# Designing a helical minibinder against a CinA family protein

This site posed a problem of mixed chemistry: a binder had to fit against aromatic and other uncharged side chains while also accommodating acidic groups, basic groups and exposed loop backbone. The target was a CinA family protein from Eubacteriales, possibly a single domain of it, and the starting design was a 66-residue minibinder that met it with two helices. Every structure and outcome here was computed, and none was measured.

Target sequence: MATLITDKNYYNLMKDIDTSTLENTLVKELTERNMKISSAESCTGGMISQRITNVSGASNVFELGVCSYANRIKNKVLGVKNETLNTVGAVSEETATQMCEGIKELASSDIGVSTTGIAGPTGGTDKKPVGLVFIGIATKESTTIYRAELCHYTPHSRNEVRTMTTNLCMLLAIKATKNSEE

Starting binder sequence: SEQDFEDMLPMVQSILRQIRRATKRLKGPNPARAREDIAFNRNQIVVVVTHYIKEQRRKRRTGEIQ

Structure prediction before any mutation:
Amino acid sequence: MATLITDKNYYNLMKDIDTSTLENTLVKELTERNMKISSAESCTGGMISQRITNVSGASNVFELGVCSYANRIKNKVLGVKNETLNTVGAVSEETATQMCEGIKELASSDIGVSTTGIAGPTGGTDKKPVGLVFIGIATKESTTIYRAELCHYTPHSRNEVRTMTTNLCMLLAIKATKNSEE
Amino acid sequence: SEQDFEDMLPMVQSILRQIRRATKRLKGPNPARAREDIAFNRNQIVVVVTHYIKEQRRKRRTGEIQ
């Protein structure tokens, strides 16, 4: 189901990438393909939107960013089912799926991305530990969910989890953009 | 342990690469971002290495490793 990305996997993915270039690359790839992106953030708190909008020309590709921190807003704005929130919870594959599909539909964008997770330092359980983040990437063709466990080997801080999640989301959105039909 | 070290090392190497890249950007158009990136990645090294050391000490106390 969801693809697992531990902190060790994160560092391996990023070893040959200058992470400061990710948002520029994303805007460039979307622009070249005349594609639009939207974001539904929770634990990242608007960092994805902020990174994208720092790029010159972002207004041509970035349609909408929503920071849905409360479950009521996930339902009201993004259409996340109350049943999902009340059973598997906000930090789940199902919620991440509904968030990225919801923002994609709301914005009529080509790509919708979502983040929902437990950045810490509190809020974790044995089943859903600190550093657990679900990242959703919705395209016209499919929706892919990634299960990030960013404190799997090393306890990262709240800001580190949020930053690592943002970098992952940028990279995964770039890959989805490049893999779209041209 | 040897496996714990082998797990840690690629993470440290990846972080060091980001520091090297950010250091080169200090002379670029956005030195403030470069300084932020350096500080972030330096802290990540401290976190990764400190956790490794703490785990080796814990494992020796419990007899899990020599």

Each variant was made from the best design so far and compared with it. All mutations were in the binder.

## 1. F40->L

F40, in helix 2, rested against target E160 and T163. With leucine there, predicted binding was much weaker. L40 reached the same residues, while binder R17 lost its salt bridge to target D16. A broad aromatic ring probably covered this patch better than the smaller, branched side chain.

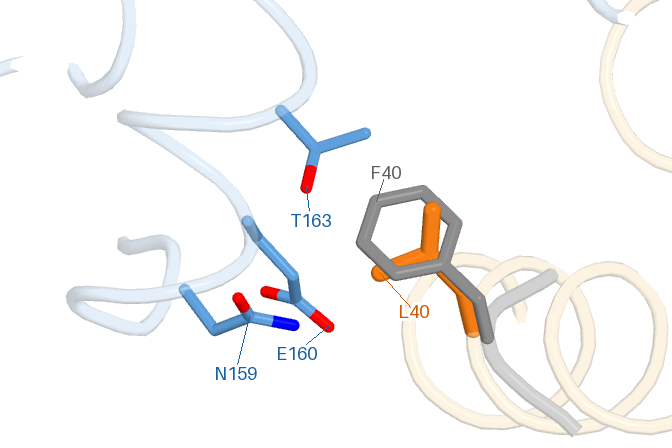
F40->L beside target N159, E160 and T163, with the old side chain in gray, the new one in orange and target residues in blue. These views use one predicted model apiece and draw its polar contacts as dashes; some don't hold up in repeat predictions, and the text doesn't count them.

## 2. R33->A and V48->I

In helix 2, R33 touched target S20 and formed a salt bridge with E23, despite lying near the positive R51; V48 contacted target T154. The pair came out behind in the prediction. A33 made no lasting contact, whereas I48 added target Y11, which binder Q44 no longer lay against. Losing the salt bridge was a plausible cost, but this variant could not separate the mutations.

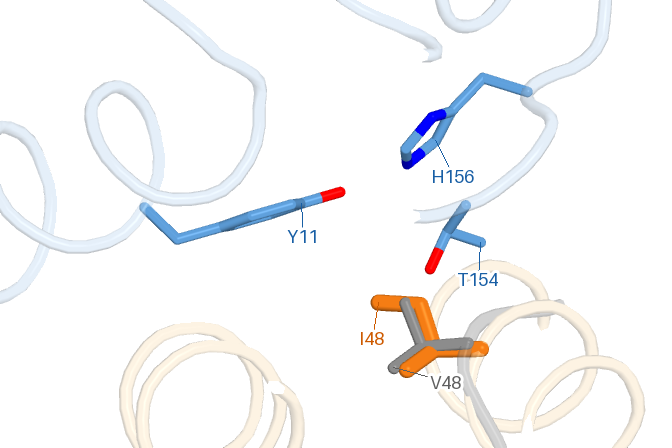
V48->I with target Y11, T154 and H156.

## 3. R21->F

R21, in helix 1, hydrogen-bonded to the backbone of target K15 and I17 and lay along D16 and D18. Computed binding went up with phenylalanine, and the mutation was carried forward. The ring gave up those hydrogen bonds but lay across target D16, I17 and D18, and binder M11 gained contact with target Y153. Although acidic, this loop apparently offered a surface that suited a flat, nonpolar group.

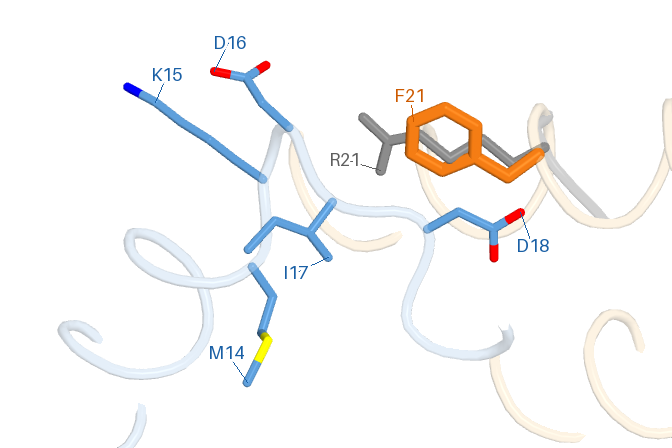
R21->F beside the target stretch from M14 to D18.

## 4. I15->L

I15, in helix 1, sat against target Y11. Its isomer leucine made predicted binding weaker. L15 still touched Y11, but binder Q44 lost its close fit to that ring, and binder R33 lost target S20 and E23. The altered branching may have shifted how the helices sat on the target.

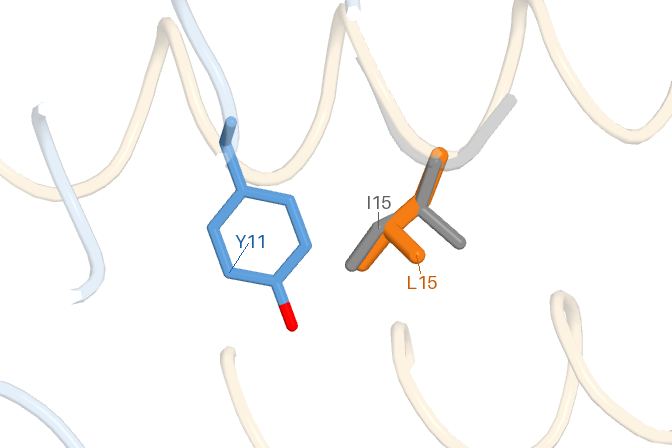
I15->L next to target Y11.

## 5. F21->I

F21 covered target D16, I17 and D18. Isoleucine fell far behind in the prediction. It reached only D18, and binder Q18 lost its hydrogen bonds to target T19. Hydrophobicity alone thus seemed insufficient: the ring's breadth probably mattered, perhaps also by steadying the neighboring polar contacts.

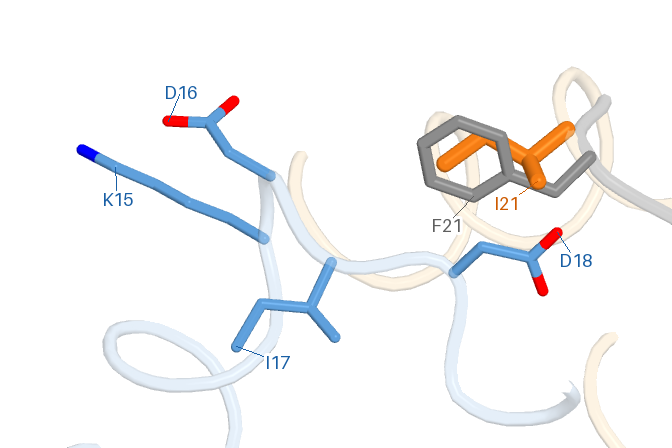
F21->I with target K15, D16, I17 and D18.

## 6. I15->L and D37->S

I15 contacted target Y11, while D37, in helix 2, only grazed target S20. Together the mutations gave stronger predicted binding, and both were kept. L15 stayed against Y11, S37 lightly brushed target T19 and S20, and binder R33 gained a hydrogen bond to the T19 backbone.

Since I15->L alone had lost ground on the same background, D37->S accounted for the reversal. Removing a negative charge near the acidic target loop may have helped, or may have freed R33 to reach it. Whether leucine contributed anything alongside serine remained unknown.

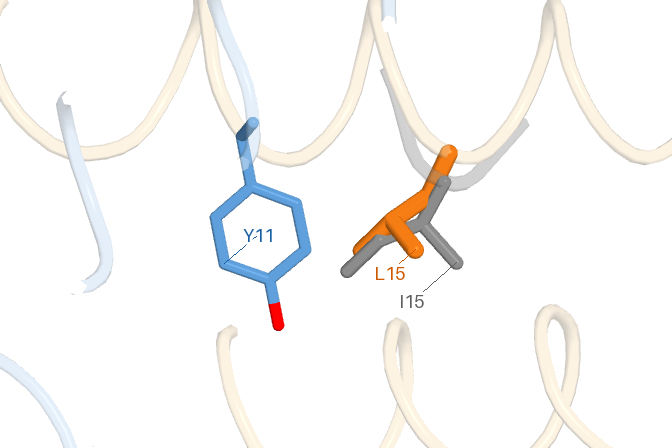
I15->L, made together with D37->S, beside target Y11.

## 7. H51->M

Binder H51, in helix 2, hydrogen-bonded to the backbone of target Y153 and leaned against T154 and P155. Computed binding went down sharply with methionine. M51 retained the T154 and P155 contacts but lost the hydrogen bond, suggesting that this loop needed a well-placed polar group as well as bulk.

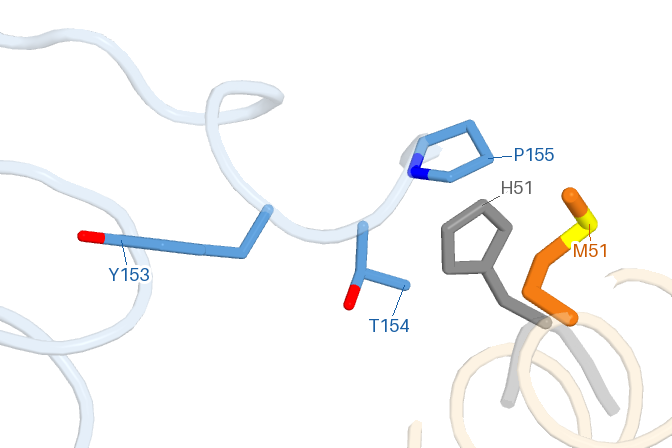
H51->M with target Y153, T154 and P155.

## 8. R33->W

R33 now bonded to the backbone of target T19, touched S20 and paired with E23, still close to target R51. Predicted binding was far weaker with tryptophan. W33 lay against R51 but lost the other contacts. Any relief from charge repulsion was apparently outweighed by the missing salt bridge and backbone bond.

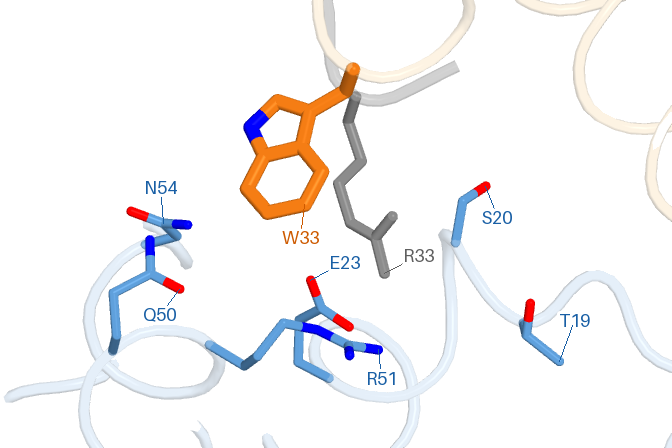
R33->W among target T19, S20, E23, Q50, R51 and N54.

## 9. R25->T

R25, in helix 1, formed a salt bridge with target D18 and touched T21. Threonine left computed binding about level and was not adopted. T25 hydrogen-bonded to D18 but no longer reached T21; elsewhere, binder R33 settled against target R51 and binder Q44 bonded to target H156. A neutral partner seemed adequate for D18.

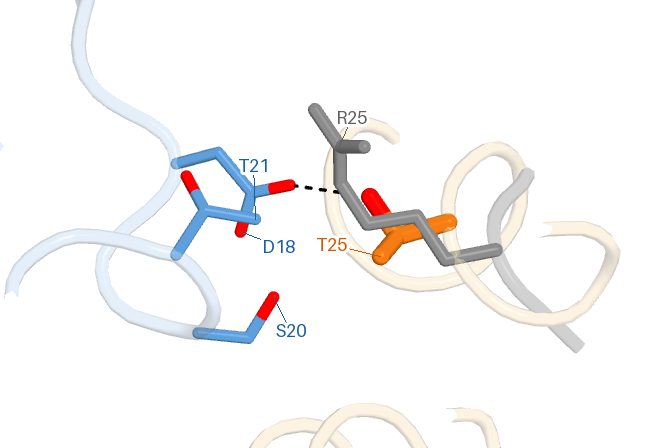
R25->T near target D18, S20 and T21.

## 10. R33->Q

R33 linked the backbone of target T19 with the E23 side chain and also touched S20. The glutamine variant came out far behind in the prediction. Q33 merely skimmed S20, and binder R25 lost target T21. Though polar, glutamine probably lacked the reach and charge this position needed.

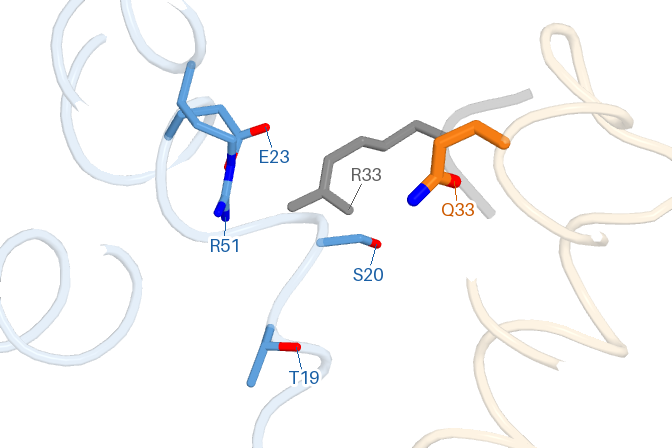
R33->Q with target T19, S20, E23 and R51.

## 11. Q18->H and H51->N

Q18, in helix 1, hydrogen-bonded to the backbone of target M14, I17 and T19, and to the T19 side chain. Binder H51 bonded to the backbone of target Y153 and touched T154 and P155. Replacing both made predicted binding much weaker. The complex could not be modelled reliably, so no new contacts could be assigned. Both mutations altered backbone-binding residues, but neither could be blamed individually.

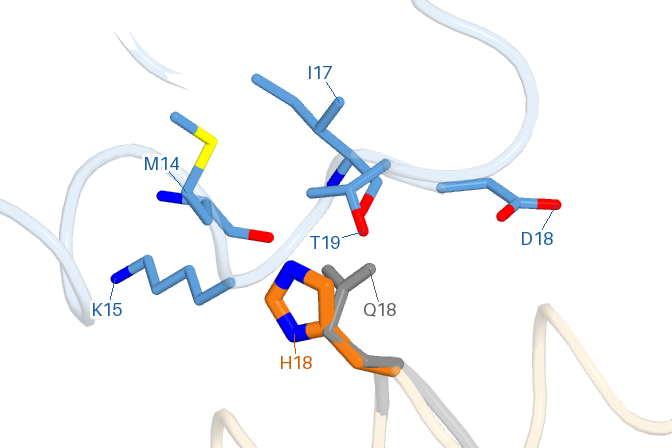
Q18->H with target M14, K15, I17, D18 and T19.

## 12. R33->Y and H51->Y

R33 engaged target T19, S20 and E23, while binder H51 held the target loop from Y153 to P155. With tyrosine at both positions, computed binding dropped steeply. Y33 kept only S20, and Y51 lay along its loop without the backbone hydrogen bond. Binder Q44 also traded its bond to target Y11 for one to H156. Aromatic contact apparently could not replace the polar interactions, though each mutation's share was unresolved.

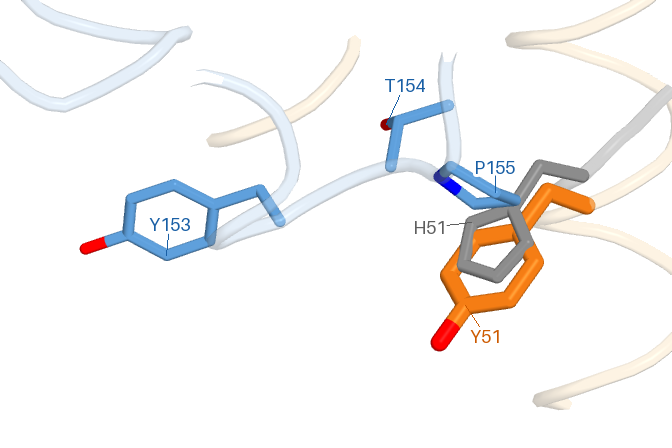
H51->Y beside target Y153, T154 and P155.

## 13. R25->Q

R25 paired with target D18 and rested against T21. Glutamine came out ahead in the prediction and joined the best design so far. Q25 hydrogen-bonded to D18 while keeping T21. As with threonine, binder R33 gained contact with target R51, and binder Q44 bonded to target H156. Glutamine's extra length may explain the difference, since it offered a neutral bond without sacrificing T21.

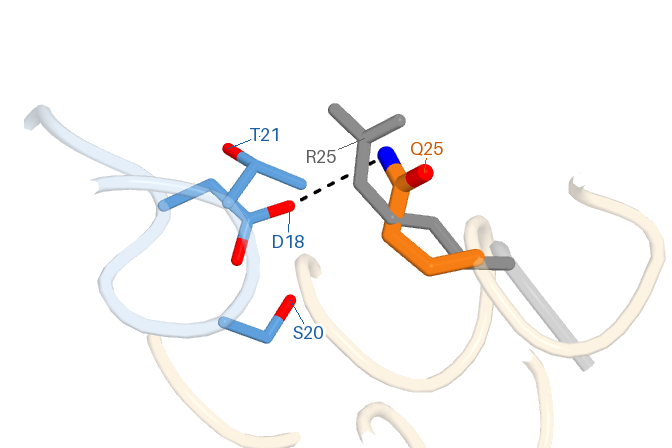
R25->Q near target D18, S20 and T21.

## 14. R33->A

R33 bonded to the backbone of target T19, paired with E23 and lay against S20 and R51. Alanine, now introduced alone, made predicted binding far weaker. A33 had only faint contact with S20, and binder Q25 lost its bond to target D18. The arginine may therefore have supported neighboring interactions as well as its own.

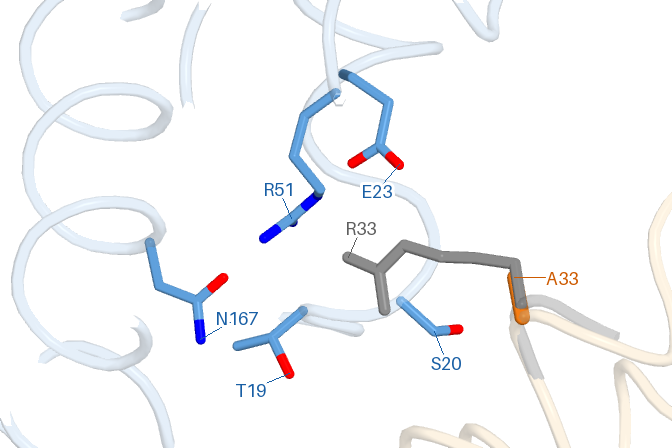
R33->A with target T19, S20, E23, R51 and N167.

## 15. R17->Q

R17, in helix 1, formed a salt bridge with target D16 and bonded to the backbone of target K15. Computed binding was essentially unchanged with glutamine, and arginine was retained. Q17 made only marginal contact with K15. The lost interactions seemed to contribute little, perhaps because water competed well for them.

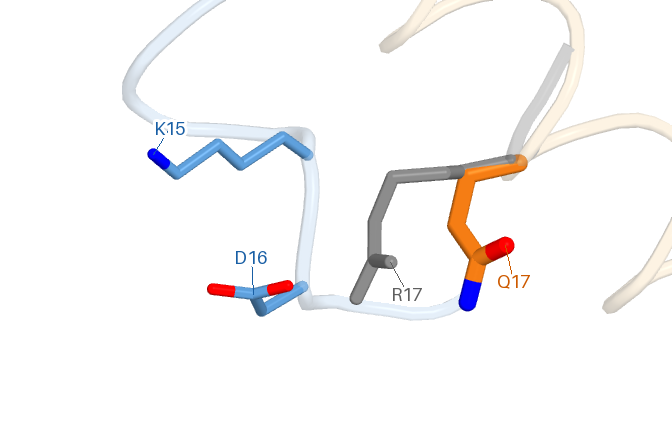
R17->Q beside target K15 and D16.

## 16. R33->Q

With Q25 in place, R33 contacted target T19, S20, E23 and R51. Computed binding went down with glutamine, though less steeply than on the earlier background. Q33 lay against S20 and R51, which may have softened the loss, but it restored neither the E23 salt bridge nor the T19 backbone bond.

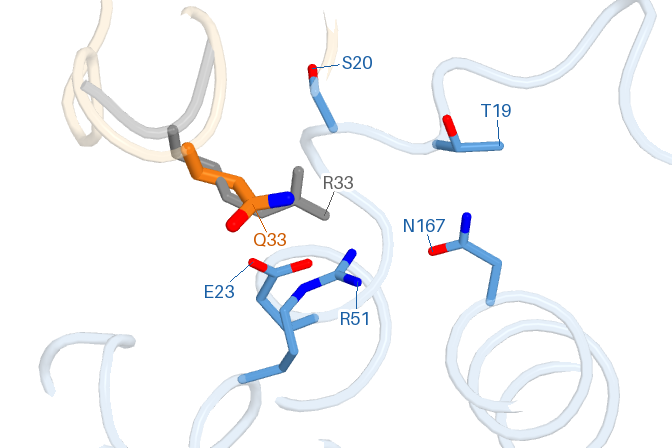
R33->Q in the Q25 background, with target T19, S20, E23, R51 and N167.

## 17. L15->F and A22->M

In helix 1, L15 sat against target Y11, and A22 was only just in touch with target D18 and S20. The double mutant finished far behind in the prediction and gave no trustworthy binding arrangement. The larger side chains may have crowded the interface, but there were no reliable contacts to show this or to single out either mutation.

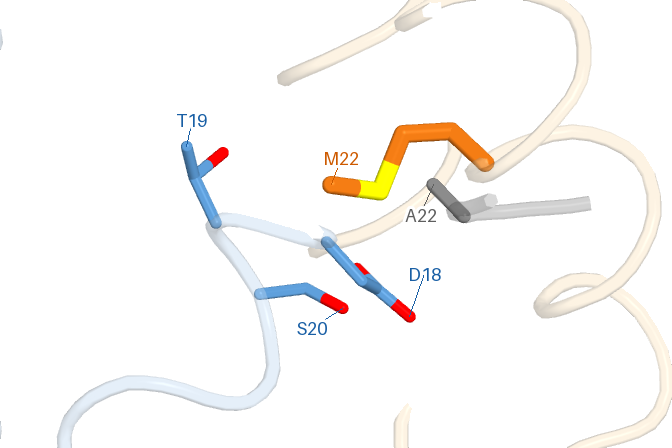
A22->M near target D18, T19 and S20.

## The best design and what the target favored

The best design overall was variant 13, carrying I15->L, R21->F, R25->Q and D37->S. Its predicted binding was much stronger than that of the starting design, and its interface was modelled with confidence.

Final binder sequence: SEQDFEDMLPMVQSLLRQIRFATKQLKGPNPARARESIAFNRNQIVVVVTHYIKEQRRKRRTGEIQ

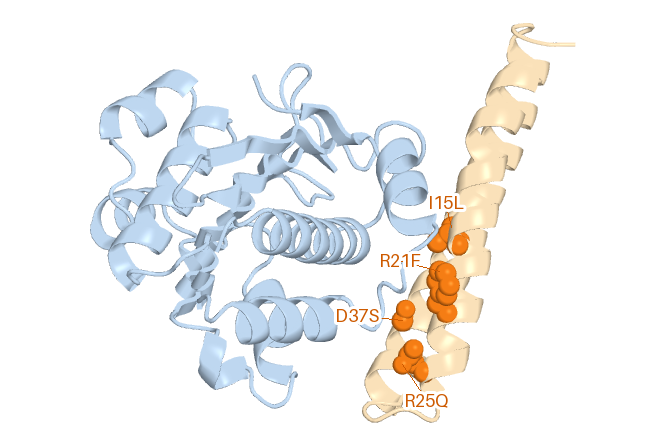
The final complex, with the target in pale blue, the binder in pale orange and side chains that differ from the start as orange spheres.

The predictions favored broad aromatic rings at binder position 21, over target D16 to D18, and position 40, against target E160 and T163. They favored arginine at 33, reaching target E23 and the T19 backbone, and histidine at 51, bonding to the backbone of target Y153. Near the acidic loop they preferred neutral polar side chains, glutamine at 25 and serine at 37, while the charge at 17 appeared dispensable.

Binder M11, S14, L15 and Q44 surrounded target Y11, and binder Q18 bonded along the target backbone. Binder D7 and N43 added polar links to target K8 and E160. None of these was individually shown to be essential.

The changes to avoid, according to the predictions, were smaller aliphatic residues in place of the rings, any tested replacement of binder R33 or H51, and the combined enlargement of positions 15 and 22. Salt bridges had to be judged individually, since the one to target E23 appeared important while those to D16 and D18 could be given up.